Substitutions in a minibinder against a Bacteroidales AAA+ ATPase

The target is an AAA+ ATPase domain-containing protein from Bacteroidales.

Target sequence: MAKALSNRNVCDANFKVADFTGEWLATFGKPELRGAWIIFGESGSGKTHFALSLLAYLTQFVDKAAYDTIEQGLSLSFKNSWLDANMAEVGNKVVVYSKEQIPALRERLRKRKSPQVVVIDSITALVGFTRSTFASLMDEFPDKLFIFIAHEENGKPYPAVARHVRKLAEVKIRVEGFKAYPTTRFATAEGGGEEFVIWPEGAAKYYAQIIDKETNQ

Starting binder sequence: MTPEERLAEKLDRPEYLRDLRAFLEFLRAEVEFLQAEIRTAGGEERAQALRNIAANREMIAEVERELA

Folding the sequences together gives this model.
């Protein structure tokens, strides 16, 4: 039987509840900033741009956040995503880890004043990441938010461990055509569940092409 | 378009240059942070920090060339 939280344990828990506003509220609701979220989609769908924009917004609610660019590393592609995502305004609240696997990431996160939110881009680039690895990571850092990025295969996160993460994630974001499509457990009467337009011009072009294909078939 | 014309087009965008300089400062701050971490790091943490420093310095050099 799981141990019930004592009154003191509940009062001492460092929950990072975020009072989201605007389009972020419309999409996410009012989330607790701990546990696991997942962002998944095909290559070129806007995942990295969305994840960086989300991380920049989250710096209003946490003292420090990290982006672990595992798949791309600190590349020209990542530089372009950073510049497009308006990251210049977040100052030193965001750190970027280049190609850090889980063992090295854990060592960083055990330090005092370590990031409270960590983006992991992507699950596909993690070596030896299993359901057990995921569970132990969540158990070791219960007060942190981990945002996992995953590739999509046949409409689902890839690989199988990413589908496991999606099943347990409290916020699930599918990215297609430069739009983010949420499923959130944090919806309120004020918002939650609305799509988010990452890049209006790109989305318009993408969906116009889809409409043309469906009309011609 | 020549390489010089492509560079001039980018440099005619003040927002781009501002953001590029901010990215450069971010990279430099990351190197300083990592250098401090190495003083107490060992094993895989230290090895990863050294790789991150190298990656940041390579990108710093690229951005400095773009701004020159």
């Amino acid at each position: 039987m799981a141990k019930a939280l004592s009154n003191r344990n509940v009062c001492d828990a460092n929950f990072k509840v975020a009072d989201f506003t605007g389009e972020w509220l419309a999409t996410f609701g009012k989330p607790e900033l701990r546990g696991a979220w997942i962002i998944f989609g095909e290559s070129g769908s806007g995942k990295t741009h969305f994840a960086l924009s989300l991380l920049a917004y989250l710096t209003q609610f946490v003292d420090k956040a990290a982006y672990d660019t595992i798949e791309q590393g600190l590349s020209l592609s990542f530089k372009n995503s950073w510049l497009d995502a308006n990251m210049a305004e977040v100052g030193n609240k965001v750190v970027v880890y280049s190609k850090e696997q889980i063992p090295a990431l854990r060592e960083r996160l055990r330090k005092r004043k370590s990031p409270q939110v960590v983006v992991i881009d992507s699950i596909t680039a993690l070596v030896g990441f299993t359901r057990s690895t995921f569970a132990s990571l969540m158990d070791e850092f219960p007060d942190k938010l981990f945002i996992f990025i995953a590739h999509e295969e046949n409409g689902k996160p890839y690989p199988a461990v990413a589908r496991h993460v999606r099943k347990l994630a409290e916020v699930k974001i599918r990215v297609e055509g430069f739009k983010a499509y949420p499923t959130t457990r944090f919806a309120t009467a004020e918002g939650g569940g609305e799509e988010f337009v990452i890049w209006p011009e790109g989305a318009a072009k993408y969906y116009a092409q889809i409409i043309d294909k469906e009309t011609n078939q | 378009m020549t390489p010089e014309e492509r560079l001039a087009e980018k440099l005619d965008r003040p927002e781009y240059l501002r953001d590029l300089r901010a990215f450069l400062e971010f990279l430099r701050a990351e190197v300083e942070f990592l250098q401090a971490e190495i003083r107490t790091a060992g094993g895989e943490e230290r090895a990863q920090a050294l790789r991150n420093i190298a990656a940041n310095r390579e990108m710093i050099a690229e951005v400095e060339r773009e701004l020159a």

All structures and binding outcomes here are computed predictions, not measurements.

Trial 1, E37D in the binder's second helix, likely leaves complex formation about unchanged. The glutamate forms a salt bridge with target R108, while the shorter aspartate pairs with target K111. Either acid apparently finds a basic partner here, and the starting design remains the current lead.

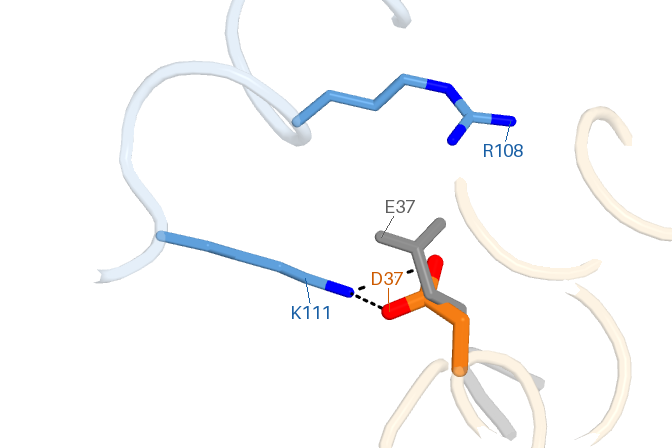
E37D beside target R108 and K111, with the old side chain in gray, the new one in orange and target residues in blue. The close-ups each come from a single predicted structure, whose polar contacts are dashed; the text follows the consensus of the predictions, so the two can differ.

Trial 2, M59S in the third helix, gives a variant predicted to associate less readily than the current lead. Methionine rests against target L74, S75 and K79. With serine the binder cannot be placed reliably, perhaps because a small polar group cannot replace that nonpolar packing.

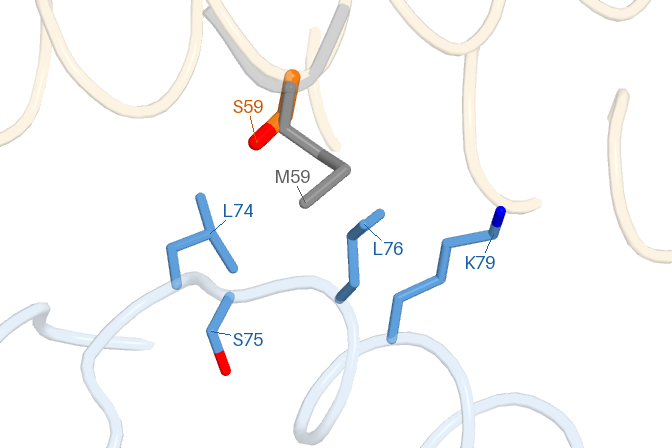
M59S laid onto the earlier design's pose, near target L74, S75, L76 and K79.

Trial 3, N52F in the third helix, is expected to weaken binding. Asparagine hydrogen bonds to target E100 and the backbone of target S98. A phenyl ring is bulkier and cannot make those bonds, which may be why no dependable binding arrangement emerges.

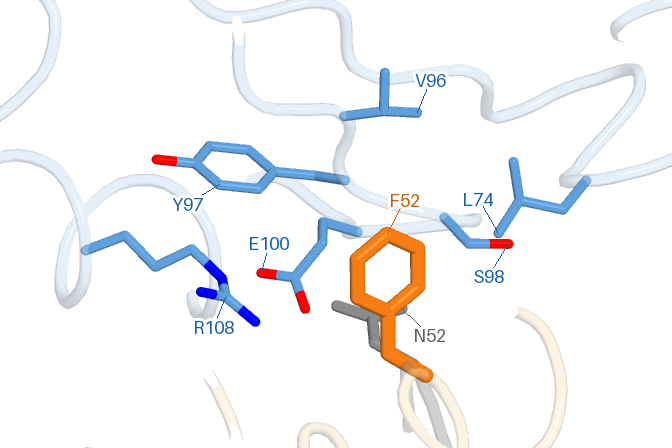
N52F among target L74, V96, Y97, S98, E100 and R108.

Trial 4, L11Y in the loop after the first helix, likely favors complex formation. Leucine has no consistent partner, whereas tyrosine hydrogen bonds to the backbone of target L83. Binder L7 also gains packing against target N80, and binder K10 bonds to the backbone of target L83 and D84. Tyrosine may help seat this whole segment, and the variant becomes the current lead.

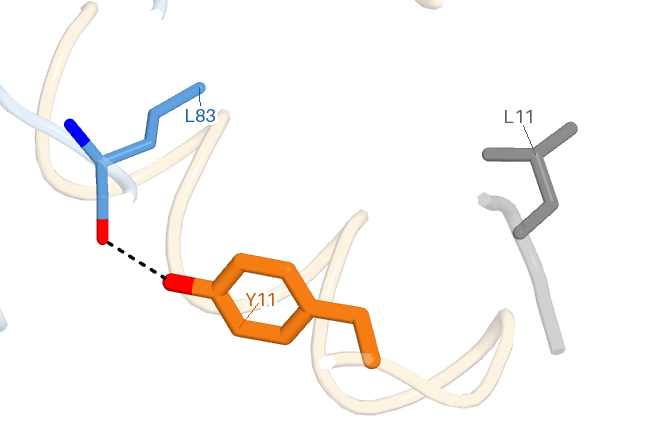
L11Y beside target L83, with the old binder laid onto the new pose.

Trial 5, E66A near the end of the third helix, is predicted to make association far less favorable. Alanine removes the salt bridge to target K79, and the binder's placement becomes uncertain. That charge pair may hold down the end of the helix.

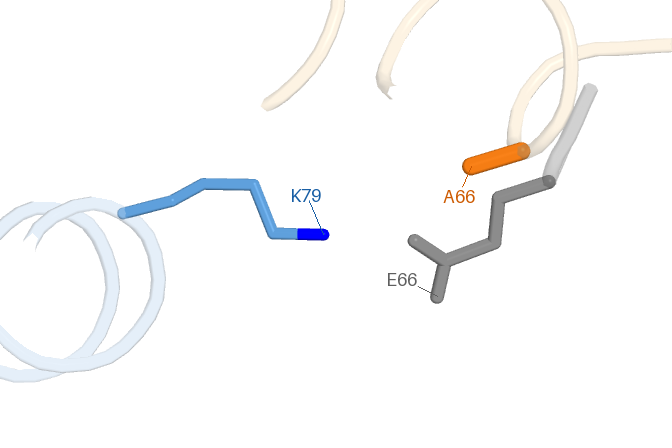
E66A beside target K79.

Trial 6, D19L in the second helix, is expected to improve binding greatly. Aspartate only grazes target W82, L83 and A88, and leucine sits just as lightly against target L83, N86 and A88, so direct packing explains little. A plausible benefit is removing a charge from largely nonpolar surroundings.

Elsewhere, binder E30 gains contact with target V95 and a hydrogen bond to the target V96 backbone. Binder K10 trades its hydrogen bonds to target L83 and N86 for a salt bridge with target D84. The current lead now carries L11Y and D19L.

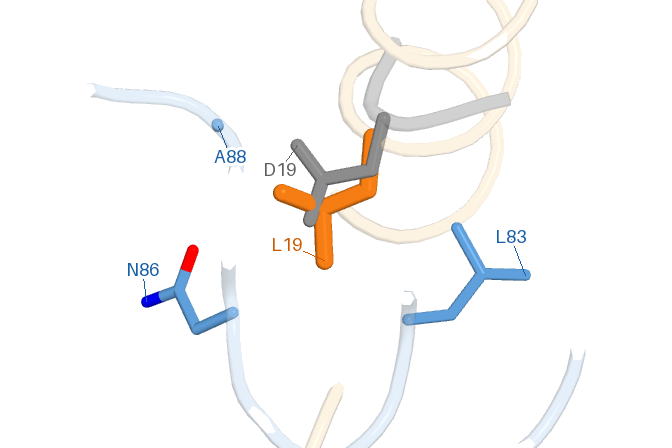
D19L near target L83, N86 and A88.

Trial 7, A55L in the third helix, likely disfavors complex formation. Alanine fits against target L74, while leucine merely brushes target L74 and S98. Binder E9 and K10 gain contact with target W199, and binder L27 with target L74, but binder N52 loses its bond to the target S98 backbone. The added bulk may nudge the helix out of position.

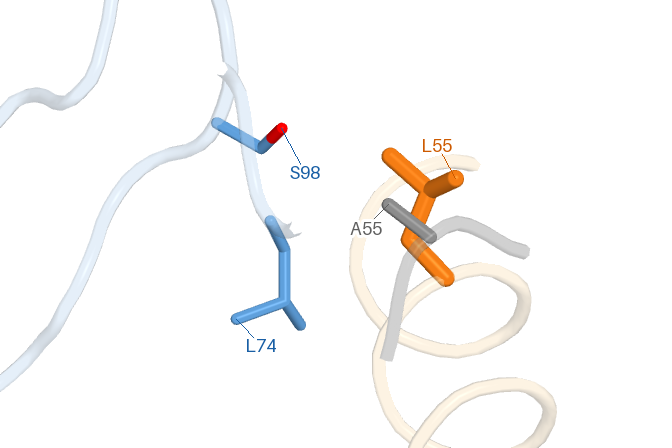
A55L near target L74 and S98.

Trial 8, F23G in the second helix, gives a variant predicted to associate far less readily than the current lead. The ring lies against target K79, W82 and L83, and without it no reliable complex is modeled. Glycine removes the packing surface and may also destabilize the helix.

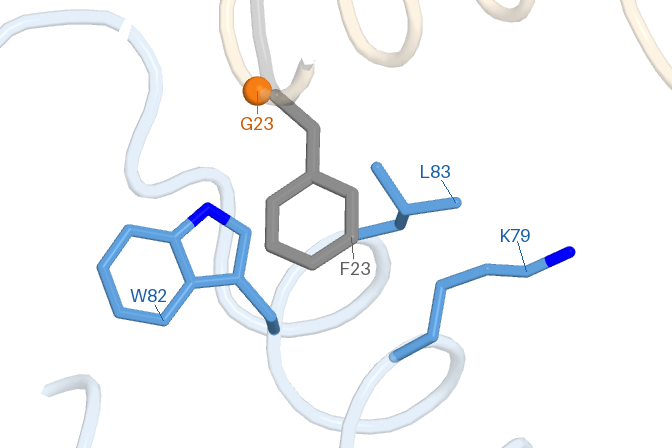
F23G laid onto the earlier design's pose, near target K79, W82 and L83.

Trial 9, F23R at the same position, is expected to weaken binding sharply, and the binder's placement is again uncertain. Arginine is large and suits helices, so those properties seem insufficient. The patch around target W82 and L83 probably needs a hydrophobic partner, and target K79 may repel the added positive charge.

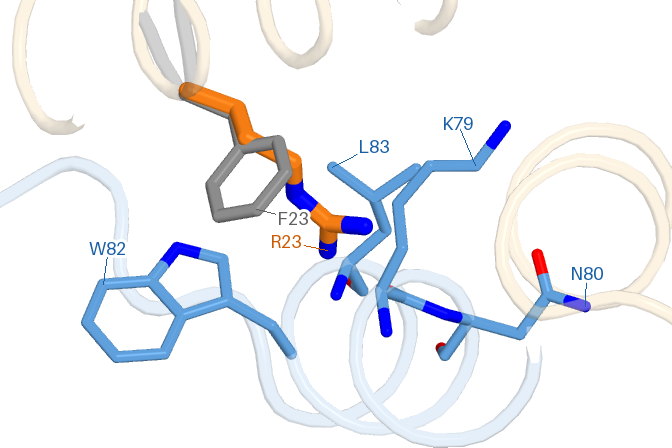
F23R laid onto the earlier design's pose, near target K79, N80, W82 and L83.

Trial 10, Y11L, restores the original loop residue and likely disfavors complex formation. In the current lead, tyrosine only skims target L83, D84 and N86, while leucine makes no lasting contact. Such light contacts explain little, but the reversal suggests that tyrosine still contributes with D19L present, and it stays.

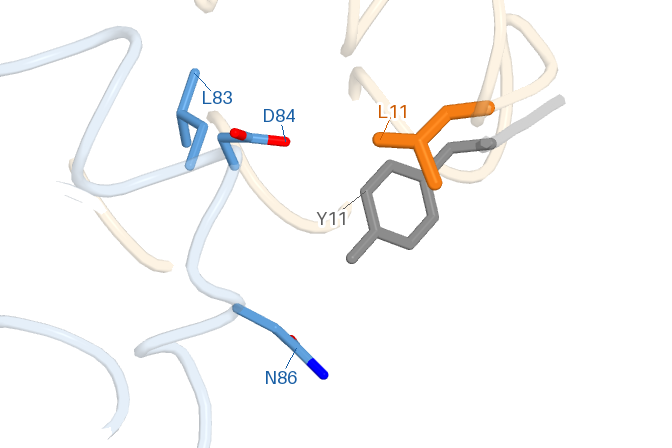
Y11L near target L83, D84 and N86.

Trial 11, M59I in the third helix, is predicted to make association much less favorable. Methionine here contacts target S75 and K79, whereas isoleucine meets target L74, S75 and L76. Binder P3 and L27 gain packing, but binder E30 and N52 lose their bonds to the target backbone at V96 and S98. Isoleucine branches close to its own backbone, which may shift how the helices sit.

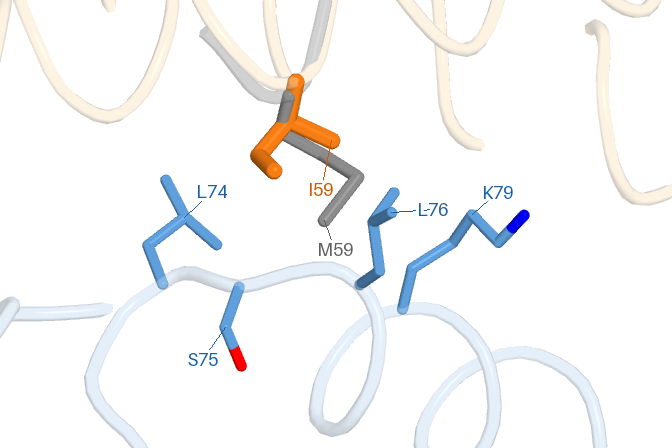
M59I among target L74, S75, L76 and K79.

Trial 12, L7F in the first helix, is expected to weaken binding. Leucine nestles against target N80, L83 and D84. Phenylalanine keeps L83 and D84 but loses N80, and binder A55 loses contact with target L74. The larger, rigid ring seems a poorer fit.

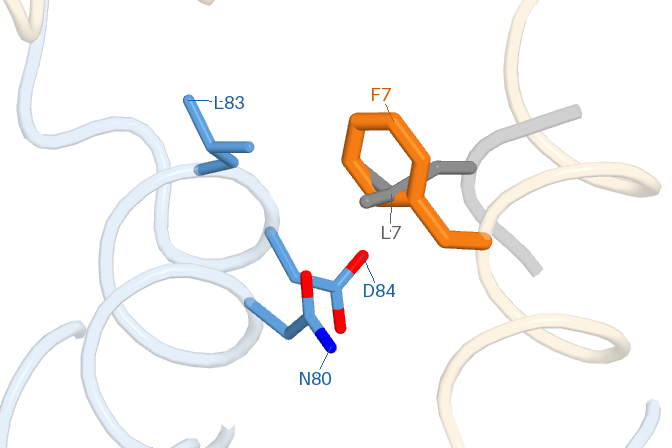
L7F near target N80, L83 and D84.

Trial 13, E30Q in the second helix, likely favors complex formation. Glutamine keeps a hydrogen bond to the target V96 backbone, and packing shifts from target V95 to V96. A neutral amide can both donate and accept hydrogen bonds and costs less to bury, which may suit this strand. Binder Q48 also gains contact with target A104 while losing its bond to the target S98 backbone. E30Q joins the current lead.

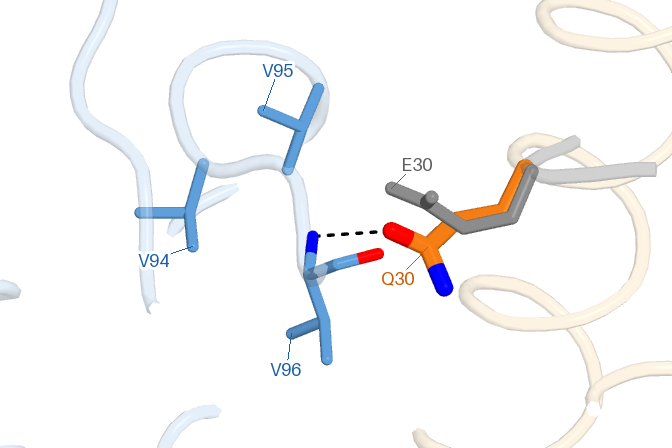
E30Q beside target V94, V95 and V96.

Trial 14, M59L, gives a variant predicted to associate about as readily as the current lead. Methionine now touches target S75, L76 and K79, while leucine contacts target L74, and binder F23 picks up target L83. Taken with serine and isoleucine, this suggests a need for nonpolar bulk without branching next to the backbone. Methionine stays.

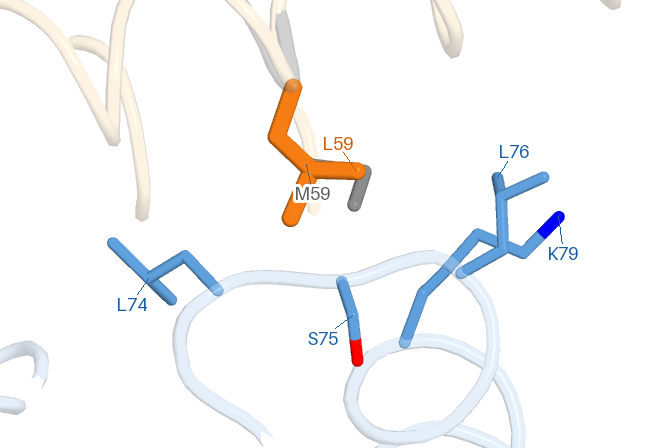
M59L among target L74, S75, L76 and K79.

Trial 15, E9R in the first helix, is expected to leave binding roughly as is. Glutamate forms a salt bridge with target K205. Arginine pairs with target E201 instead but sits near the positive K205, and binder Q48 loses contact with target A104. This mixed patch seems to accept either charge, and the substitution is not kept.

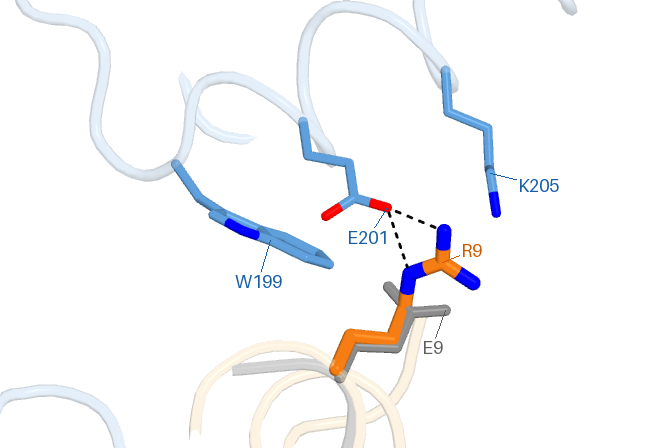
E9R near target W199, E201 and K205.

The best design overall carries L11Y, D19L and E30Q. Its interface is modeled with confidence, and it is predicted to bind far better than the start.

Final binder sequence: MTPEERLAEKYDRPEYLRLLRAFLEFLRAQVEFLQAEIRTAGGEERAQALRNIAANREMIAEVERELA

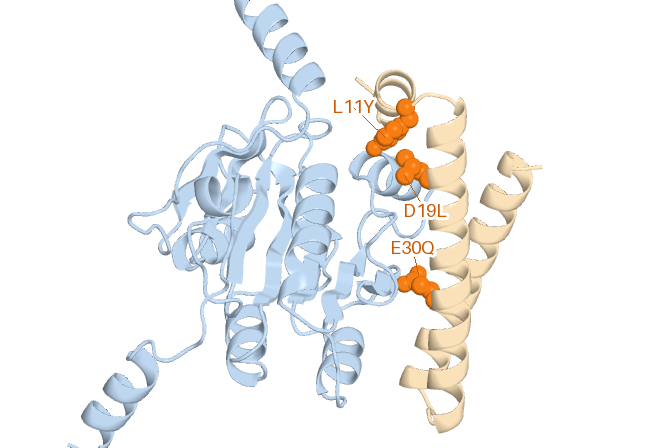
The whole final complex, with the target in pale blue, the binder in pale orange and the side chains from L11Y, D19L and E30Q as orange spheres.

For this target, the predictions favor a hydrophobic center, with binder F23 against target K79 and W82 and leucine rather than aspartate at binder position 19. Binder F26 also lies against target W82, V94 and V96, though no trial tests it. Along target residues 74 to 79, they favor a small alanine at binder position 55, methionine or leucine at 59, and glutamate at 66 to pair with target K79.

Around that center, they favor neutral amides at binder positions 30 and 52 to hydrogen bond with the target backbone at V96 and S98, plus binder L7 and Y11 near target L83 and D84. Binder position 37 appears to accept either acid, and position 9 either charge. The binder changes to avoid, by these predictions, are glycine or arginine at 23, serine or isoleucine at 59, loss of the acid at 66, and bulkier nonpolar side chains at 7, 52 or 55.